# Fitting a nanobody to the carrier domain of mycosubtilin synthase subunit C

The surface this nanobody covers is a patch of short helices and connecting loops, with a mix of hydrophobic, polar and charged side chains. It belongs to the carrier domain of mycosubtilin synthase subunit C from Bacillus subtilis.

Target sequence: APRTELEKILAATWESVLGLERVGVSDHFFELGGDSIKSIQVSSRLYQAGYKFEIKHLFKYPTISELVPYVEPVT

Starting nanobody: QVQLQESGGGLVQPGGSLRLSCAASGSTSGIILMGWYRQPPGKQREWVATIFNDGEIFYADSVKGRFAISRDNAKNTVYLQMNDLKPEDTAVYYCNALARGRASWGQGTQVTVSS

In silico complex, binder last:
Amino acid sequence: APRTELEKILAATWESVLGLERVGVSDHFFELGGDSIKSIQVSSRLYQAGYKFEIKHLFKYPTISELVPYVEPVT
Amino acid sequence: QVQLQESGGGLVQPGGSLRLSCAASGSTSGIILMGWYRQPPGKQREWVATIFNDGEIFYADSVKGRFAISRDNAKNTVYLQMNDLKPEDTAVYYCNALARGRASWGQGTQVTVSS
């Protein structure tokens, strides 16, 4: 099924930060090699794309599909 | 800047326990999380555990149930209690803190679990 625009942006961001060719929406950030440093990099790149989230939410909701409701546009 | 000092590493037999400490000093008021990472011989550094300033805790699956992170806010010190140690836990353990979007790292403490 087509992913939402935000899910596509998140997947591309995780792929870039984690150095992976493809990230699925059910893949677990920390099982893919994420850590607190890479979570900052994700936050920074997502902010450049016009979206923000709290770092804690990535630890609590570590898949893209779980994280989406907690990602907000920068106003 | 935040400065971090780890201690408590050493040599231990399989099944044994160690408690690591990480004392933070300097500009500590902006810390939002502290945590532990480890670098096994010949491998990349990997995440172990994180504790947030509100006390919420997260662990890597490989250490859940064996390791416990805790914090003494009065001393700006984070601990890692490591139980049921295995040879695979052999690594240099690094403390980390995140403050105002910047990460600080300690110099590391060696943990060796010999079979």
């Amino acid at each position: 099924a087509p992913r939402t625009e935000l899910e596509k942006i998140l997947a591309a961001t995780w792929e870039s930060v984690l150095g992976l060719e493809r990230v699925g929406v059910s893949d677990h950030f920390f099982e893919l090699g994420g850590d607190s440093i890479k979570s900052i990099q994700v936050s920074s790149r997502l902010y450049q794309a016009g979206y923000k989230f709290e770092i804690k939410h990535l630890f609590k909701y570590p898949t893209i599909s779980e994280l989406v409701p907690y990602v907000e546009p920068v106003t | 800047q935040v400065q971090l000092q780890e201690s408590g590493g050493g040599l231990v037999q399989p099944g044994g326990s160690l408690r690591l400490s990480c004392a933070a000093s300097g500009s500590t008021s902006g810390i939002i999380l502290m945590g532990w990472y480890r670098q096994p011989p010949g491998k990349q550094r990997e995440w172990v555990a994180t504790i947030f300033n509100d006390g919420e805790i997260f662990y890597a699956d490989s250490v859940k149930g064996r390791f416990a992170i805790s914090r003494d806010n009065a001393k700006n010190t984070v601990y890692l209690q490591m139980n049921d140690l295995k040879p695979e836990d052999t690594a240099v353990y690094y403390c980390n803190a995140l403050a105002r979007g910047r990460a600080s790292w300690g110099q590391g403490t060696q943990v060796t679990v010999s079979s």

All structures and outcomes here are computed, with each effect judged by comparing predicted interfaces rather than by experiment. Each design is built on and compared with the baseline, meaning the best design so far. Numbering is sequential along each chain, not an antibody scheme, and substitutions are always in the binder.

## Design 1: D54G

D54G ranks lower than the starting nanobody. It removes a carboxylate from CDR2 and allows more backbone flexibility. Neither version is placed confidently on the target, so contacts cannot explain the result.

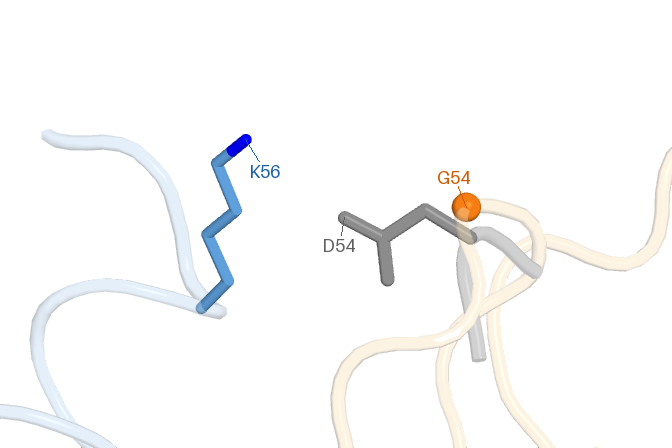
D54G near target K56, with the old side chain gray, the new one orange and target residues blue. These views use one predicted model apiece and draw its polar contacts as dashes; the text goes by what most predictions agree on, which may be fewer bonds.

## Design 2: T50S/F52N

With T50S/F52N, the modelled interface deteriorates. CDR2 loses a methyl group and trades an aromatic ring for a small amide. The docking stays uncertain, and the two effects cannot be separated.

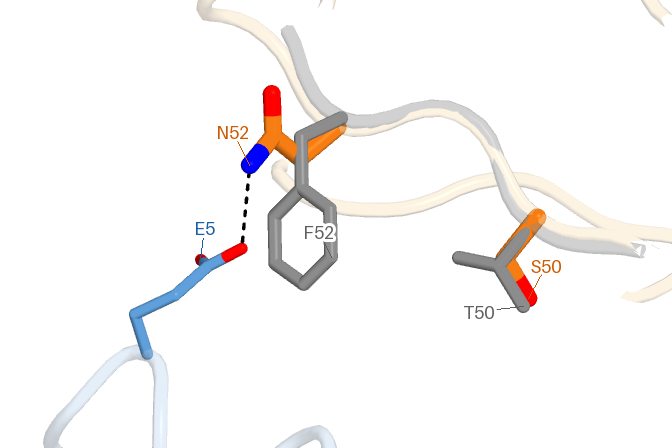
T50S/F52N with target E5, the old binder laid onto the new pose.

## Design 3: F58L/A103V

F58L/A103V is a predicted loss. Both positions stay hydrophobic, with a smaller side chain in CDR2 and a larger one in CDR3. There is no reliable pose from which to read a cause.

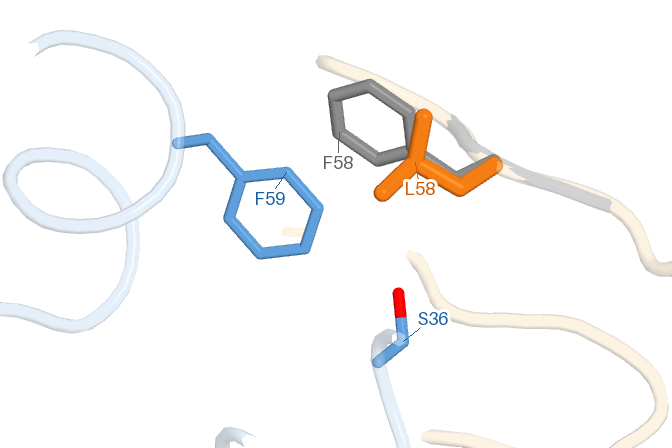
F58L with target S36 and F59, the old binder laid onto the new pose.

## Design 4: D54F/G101V

D54F/G101V is predicted to be damaging. It adds hydrophobic bulk to CDR2 and CDR3, in place of a charge and a flexible glycine, but the binder still finds no well-defined position.

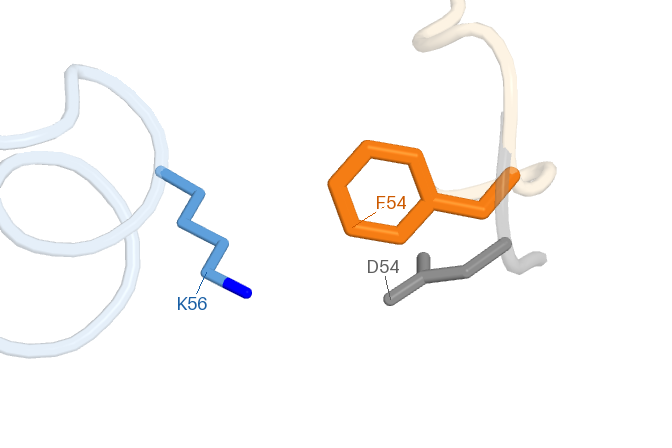
D54F beside target K56.

## Design 5: D54Q/F58L/L98Y

D54Q/F58L/L98Y ranks below the baseline. CDR2 loses a charge and a ring while CDR3 gains a phenol, and the placement remains unresolved. Each replacement of D54 so far has fared worse, though only D54G tests it alone.

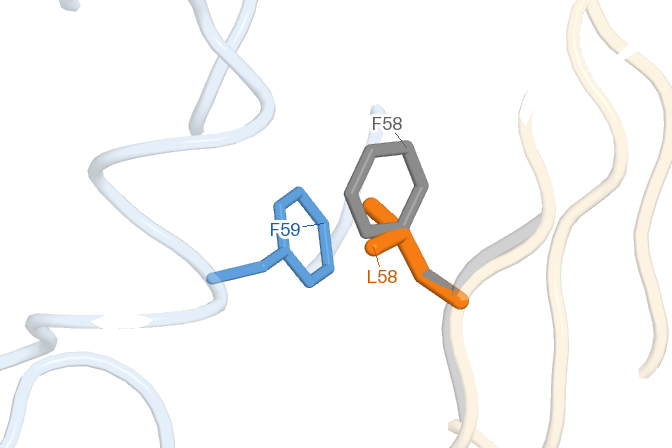
F58L beside target F59.

## Design 6: E56G/A103M

The modelled interface deteriorates with E56G/A103M. An acid leaves CDR2 and a long, flexible hydrophobic side chain enters CDR3. With the geometry still uncertain, neither can be singled out.

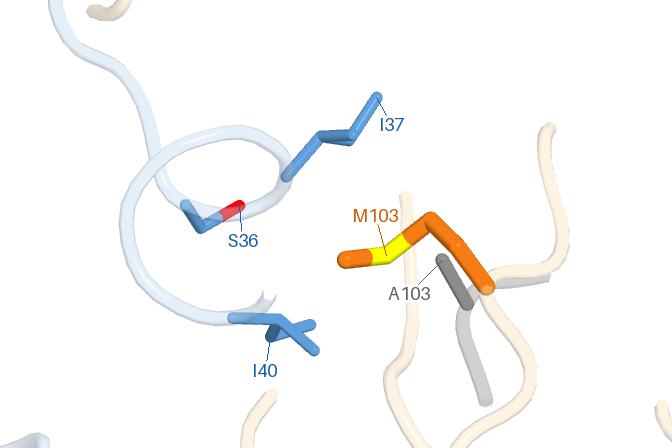
A103M with target S36, I37 and I40.

## Design 7: A103S

A103S is a predicted gain and becomes the baseline. The binder now settles into a credible pose, with S103 in CDR3 resting against target I37. Binder N96 hydrogen-bonds to target S36, and binder L33 lies against target F59.

Serine adds only a hydroxyl, which plausibly suits a helix where polar S36 sits next to hydrophobic I37. The bulkier valine and methionine did not help here, although both came with other substitutions.

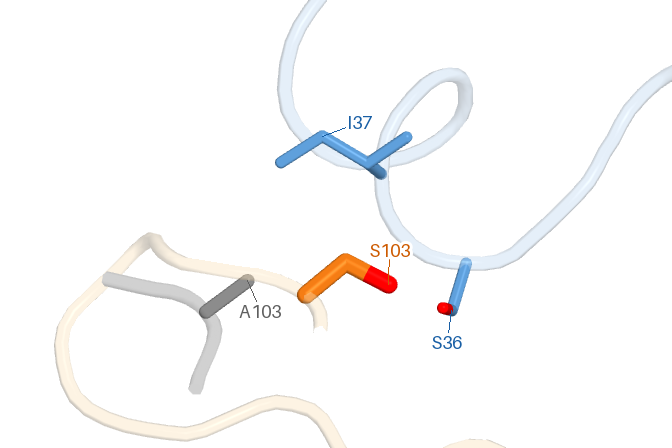
A103S with target S36 and I37.

## Design 8: L33V/N96S/G101L

L33V/N96S/G101L ranks lower. All these positions face the target in the baseline: L33 in CDR1 meets F59, while in CDR3, N96 bonds to S36 and G101 grazes I37. The variant has no dependable pose. Reshaping them together may disturb the fit, but the responsible substitution is unclear.

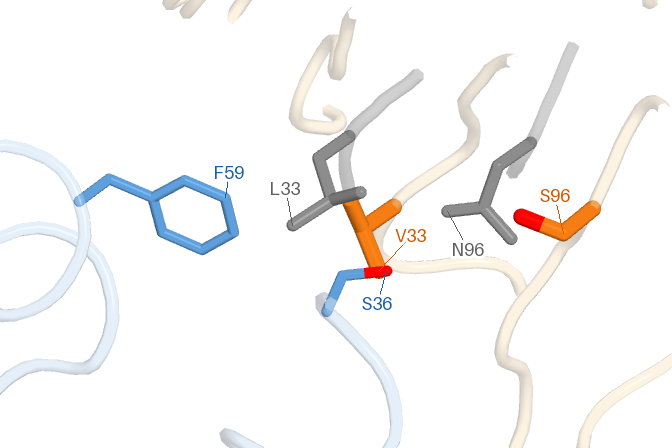
L33V/N96S with target S36 and F59.

## Design 9: G30S/N53D/G101L

With G30S/N53D/G101L, the modelled interface improves, and all three are carried forward. Position 30 in CDR1 and position 53 in CDR2 make no consistent target contact before or after. Where G101 only brushed target I37, L101 lightly touches I40 as well, and binder L98 now packs against target S36.

Leucine is a reasonable match for those isoleucines, but the contact is light and no substitution is isolated. L101 also appears in the unsuccessful design 8, so its company seems to matter.

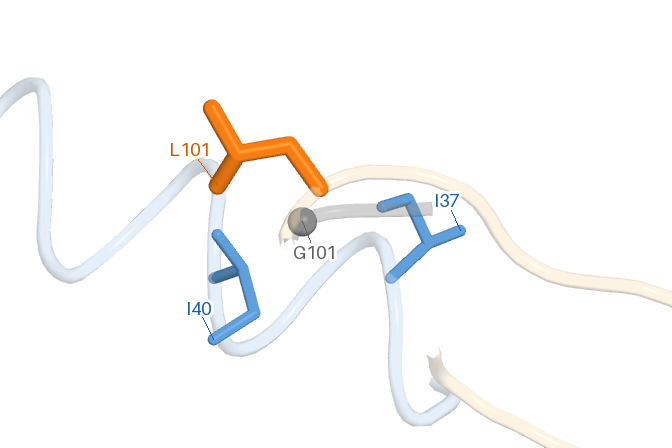
G101L with target I37 and I40.

## Design 10: L33V

L33V alone is predicted to be damaging. Binder L33 packs against target S36 and F59, whereas V33 keeps no lasting contact. Valine is one carbon shorter and probably cannot reach the target in this pose.

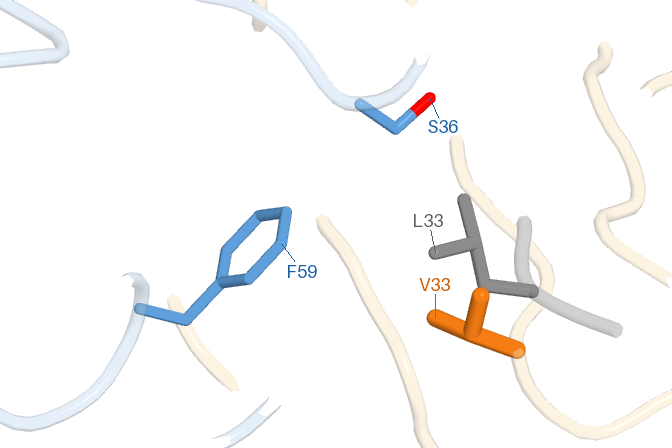
L33V with target S36 and F59.

## Design 11: L33V/F52D

L33V/F52D ranks higher and becomes the baseline. Binder F52 lay against target I55, K56 and F59. D52 instead packs on K56 and forms a salt bridge with K60. The pose shifts, and V33 reaches F59, though without leucine's contact to S36.

Binder D53 gains a salt bridge to target K56, while binder E56 loses its own. Framework W47 moves from target F59 to H28 and E31, and framework Y37 gives up its hydrogen bond to the backbone of target S36.

Design 10 differs only at position 52, so F52D turns that loss into a gain. The likely reason is that a small acid complements the lysines and lets the binder reseat itself where valine fits.

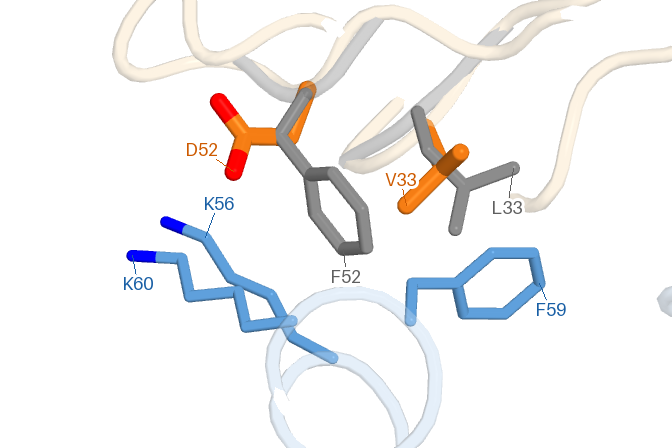
L33V/F52D with target K56, F59 and K60, the old binder laid onto the new pose.

## Design 12: S29D/N96S/R100Q

S29D/N96S/R100Q is a large predicted loss. In the baseline, S29 in CDR1 has no regular target contact, N96 hydrogen-bonds to target S36, and R100 in CDR3 just reaches target I55. The variant can no longer be placed with confidence. It is more negatively charged and has a shorter side chain at 96, but the contacts do not establish a cause.

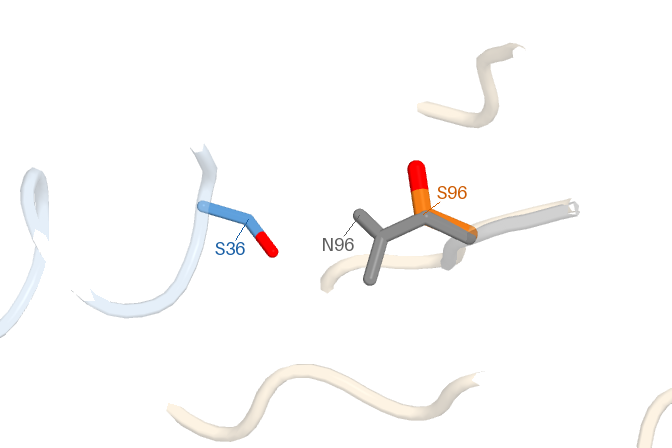
N96S with target S36, the variant laid onto the earlier design's pose.

## Design 13: I57T/N96S/R100Q

I57T/N96S/R100Q is predicted to be advantageous and is kept as the baseline. S96 preserves the hydrogen bond to target S36, so a hydroxyl can do the amide's job. Position 57 in CDR2 has no sustained target contact either way. Q100 drops the faint contact with target I55, and binder L98 no longer packs on S36.

These contacts do not explain the gain. Design 12 shares N96S/R100Q, so the contrast points to S29D being harmful, I57T being helpful, or both.

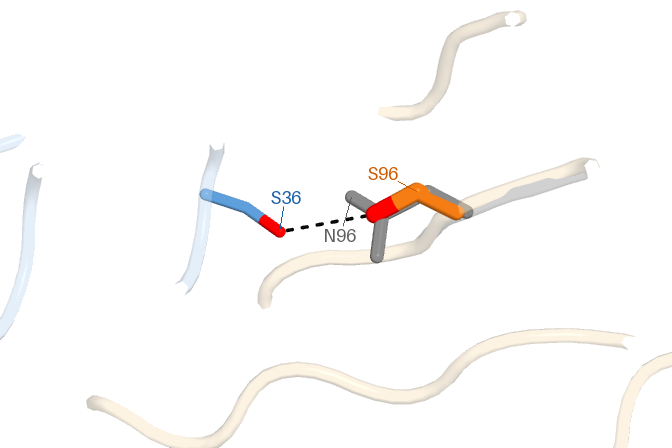
N96S beside target S36.

## Design 14: V33T

The modelled interface deteriorates sharply with V33T. Binder V33 packs on target F59, while the threonine variant has no convincing pose. Threonine has nearly the same shape but swaps a methyl for a hydroxyl, suggesting that the spot against this ring needs a nonpolar group.

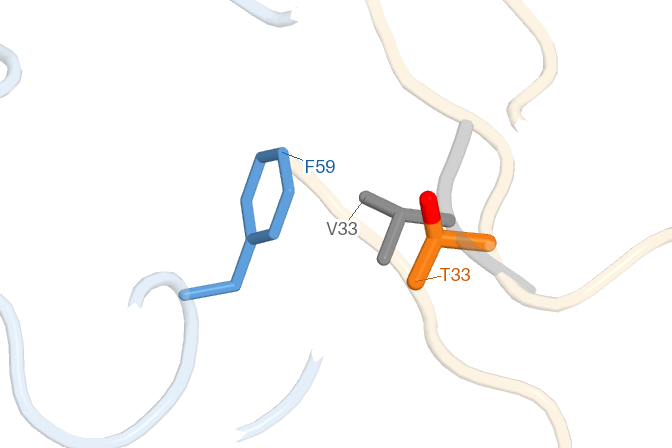
V33T beside target F59.

## Design 15: V33L

V33L ranks far lower. Restoring the original leucine replaces valine's contact with target F59 with an uncertain placement. Leucine was the better residue in design 10, before F52D shifted the pose. The present arrangement probably leaves too little room for it, so the preferred size depends on the surrounding residues.

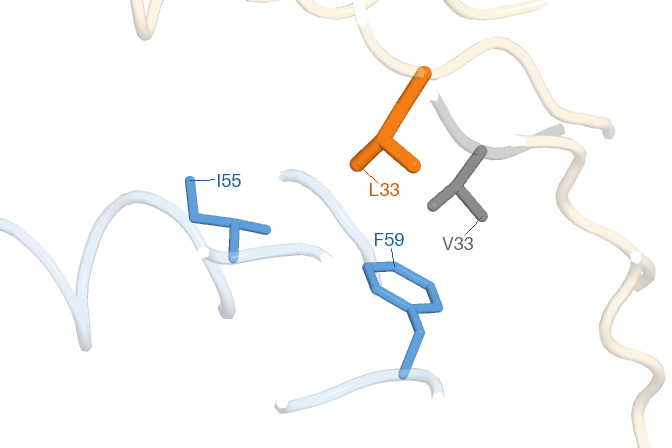
V33L with target I55 and F59.

## Design 16: D53G

D53G is predicted to be severely damaging. It removes the CDR2 carboxylate that pairs with target K56, and confidence in the pose disappears. Losing that salt bridge is the simplest explanation, though glycine may also loosen the loop. D53 had no stable contact when it arrived in design 9, yet it matters in the shifted pose.

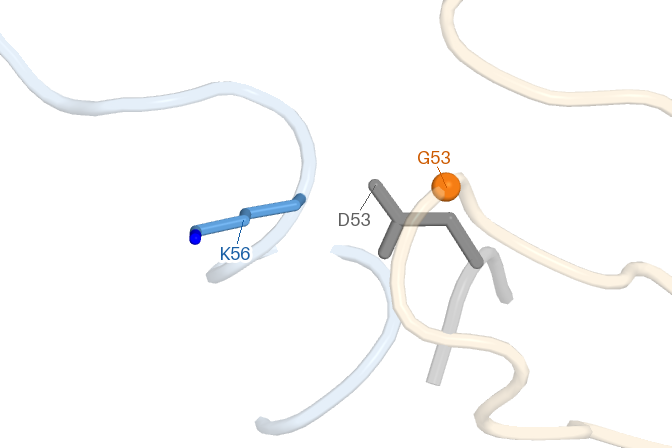
D53G beside target K56.

## The best design and what the target wants

Design 13 is the best overall, carrying G30S/L33V/F52D/N53D/I57T/N96S/R100Q/G101L/A103S. It ranks far above the start, and its predicted interface is moderately confident.

Final nanobody: QVQLQESGGGLVQPGGSLRLSCAASGSTSSIIVMGWYRQPPGKQREWVATIDDDGETFYADSVKGRFAISRDNAKNTVYLQMNDLKPEDTAVYYCSALAQLRSSWGQGTQVTVSS

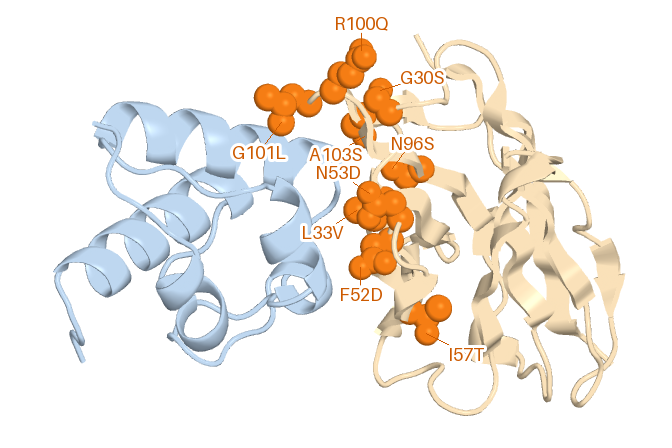
The whole final complex, with the target pale blue, the binder pale orange and side chains that differ from the start as orange spheres.

Facing target K56 and K60, the predictions favor an acidic CDR2. In the final model, binder D53 and D54 form salt bridges with K56, and D52 and I32 pack against it. K60 now pairs with binder E56 and is flanked by F58.

Around target F59, they favor nonpolar groups of the right size. Binder V33 and T50 meet the ring, L98 spans I40, I55 and F59, and L101 now rests on I55. At target S36 they favor small hydrogen-bonding side chains, supplied by S96 and S103, with S103 also packing on I37.

The framework contributes too, although no design varies these contacts directly. Binder Y37 packs on target D35, W105 on D35 and I37, and W47 on H28, F30 and E31. Binder D61 makes a backbone hydrogen bond to E31 but also brings a like charge close to it.

In this pose, the predictions argue against removing the acid at binder position 53 and against making position 33 either polar or larger. More tentatively, they discourage bulk at 103, replacing D54, and adding an acid at 29.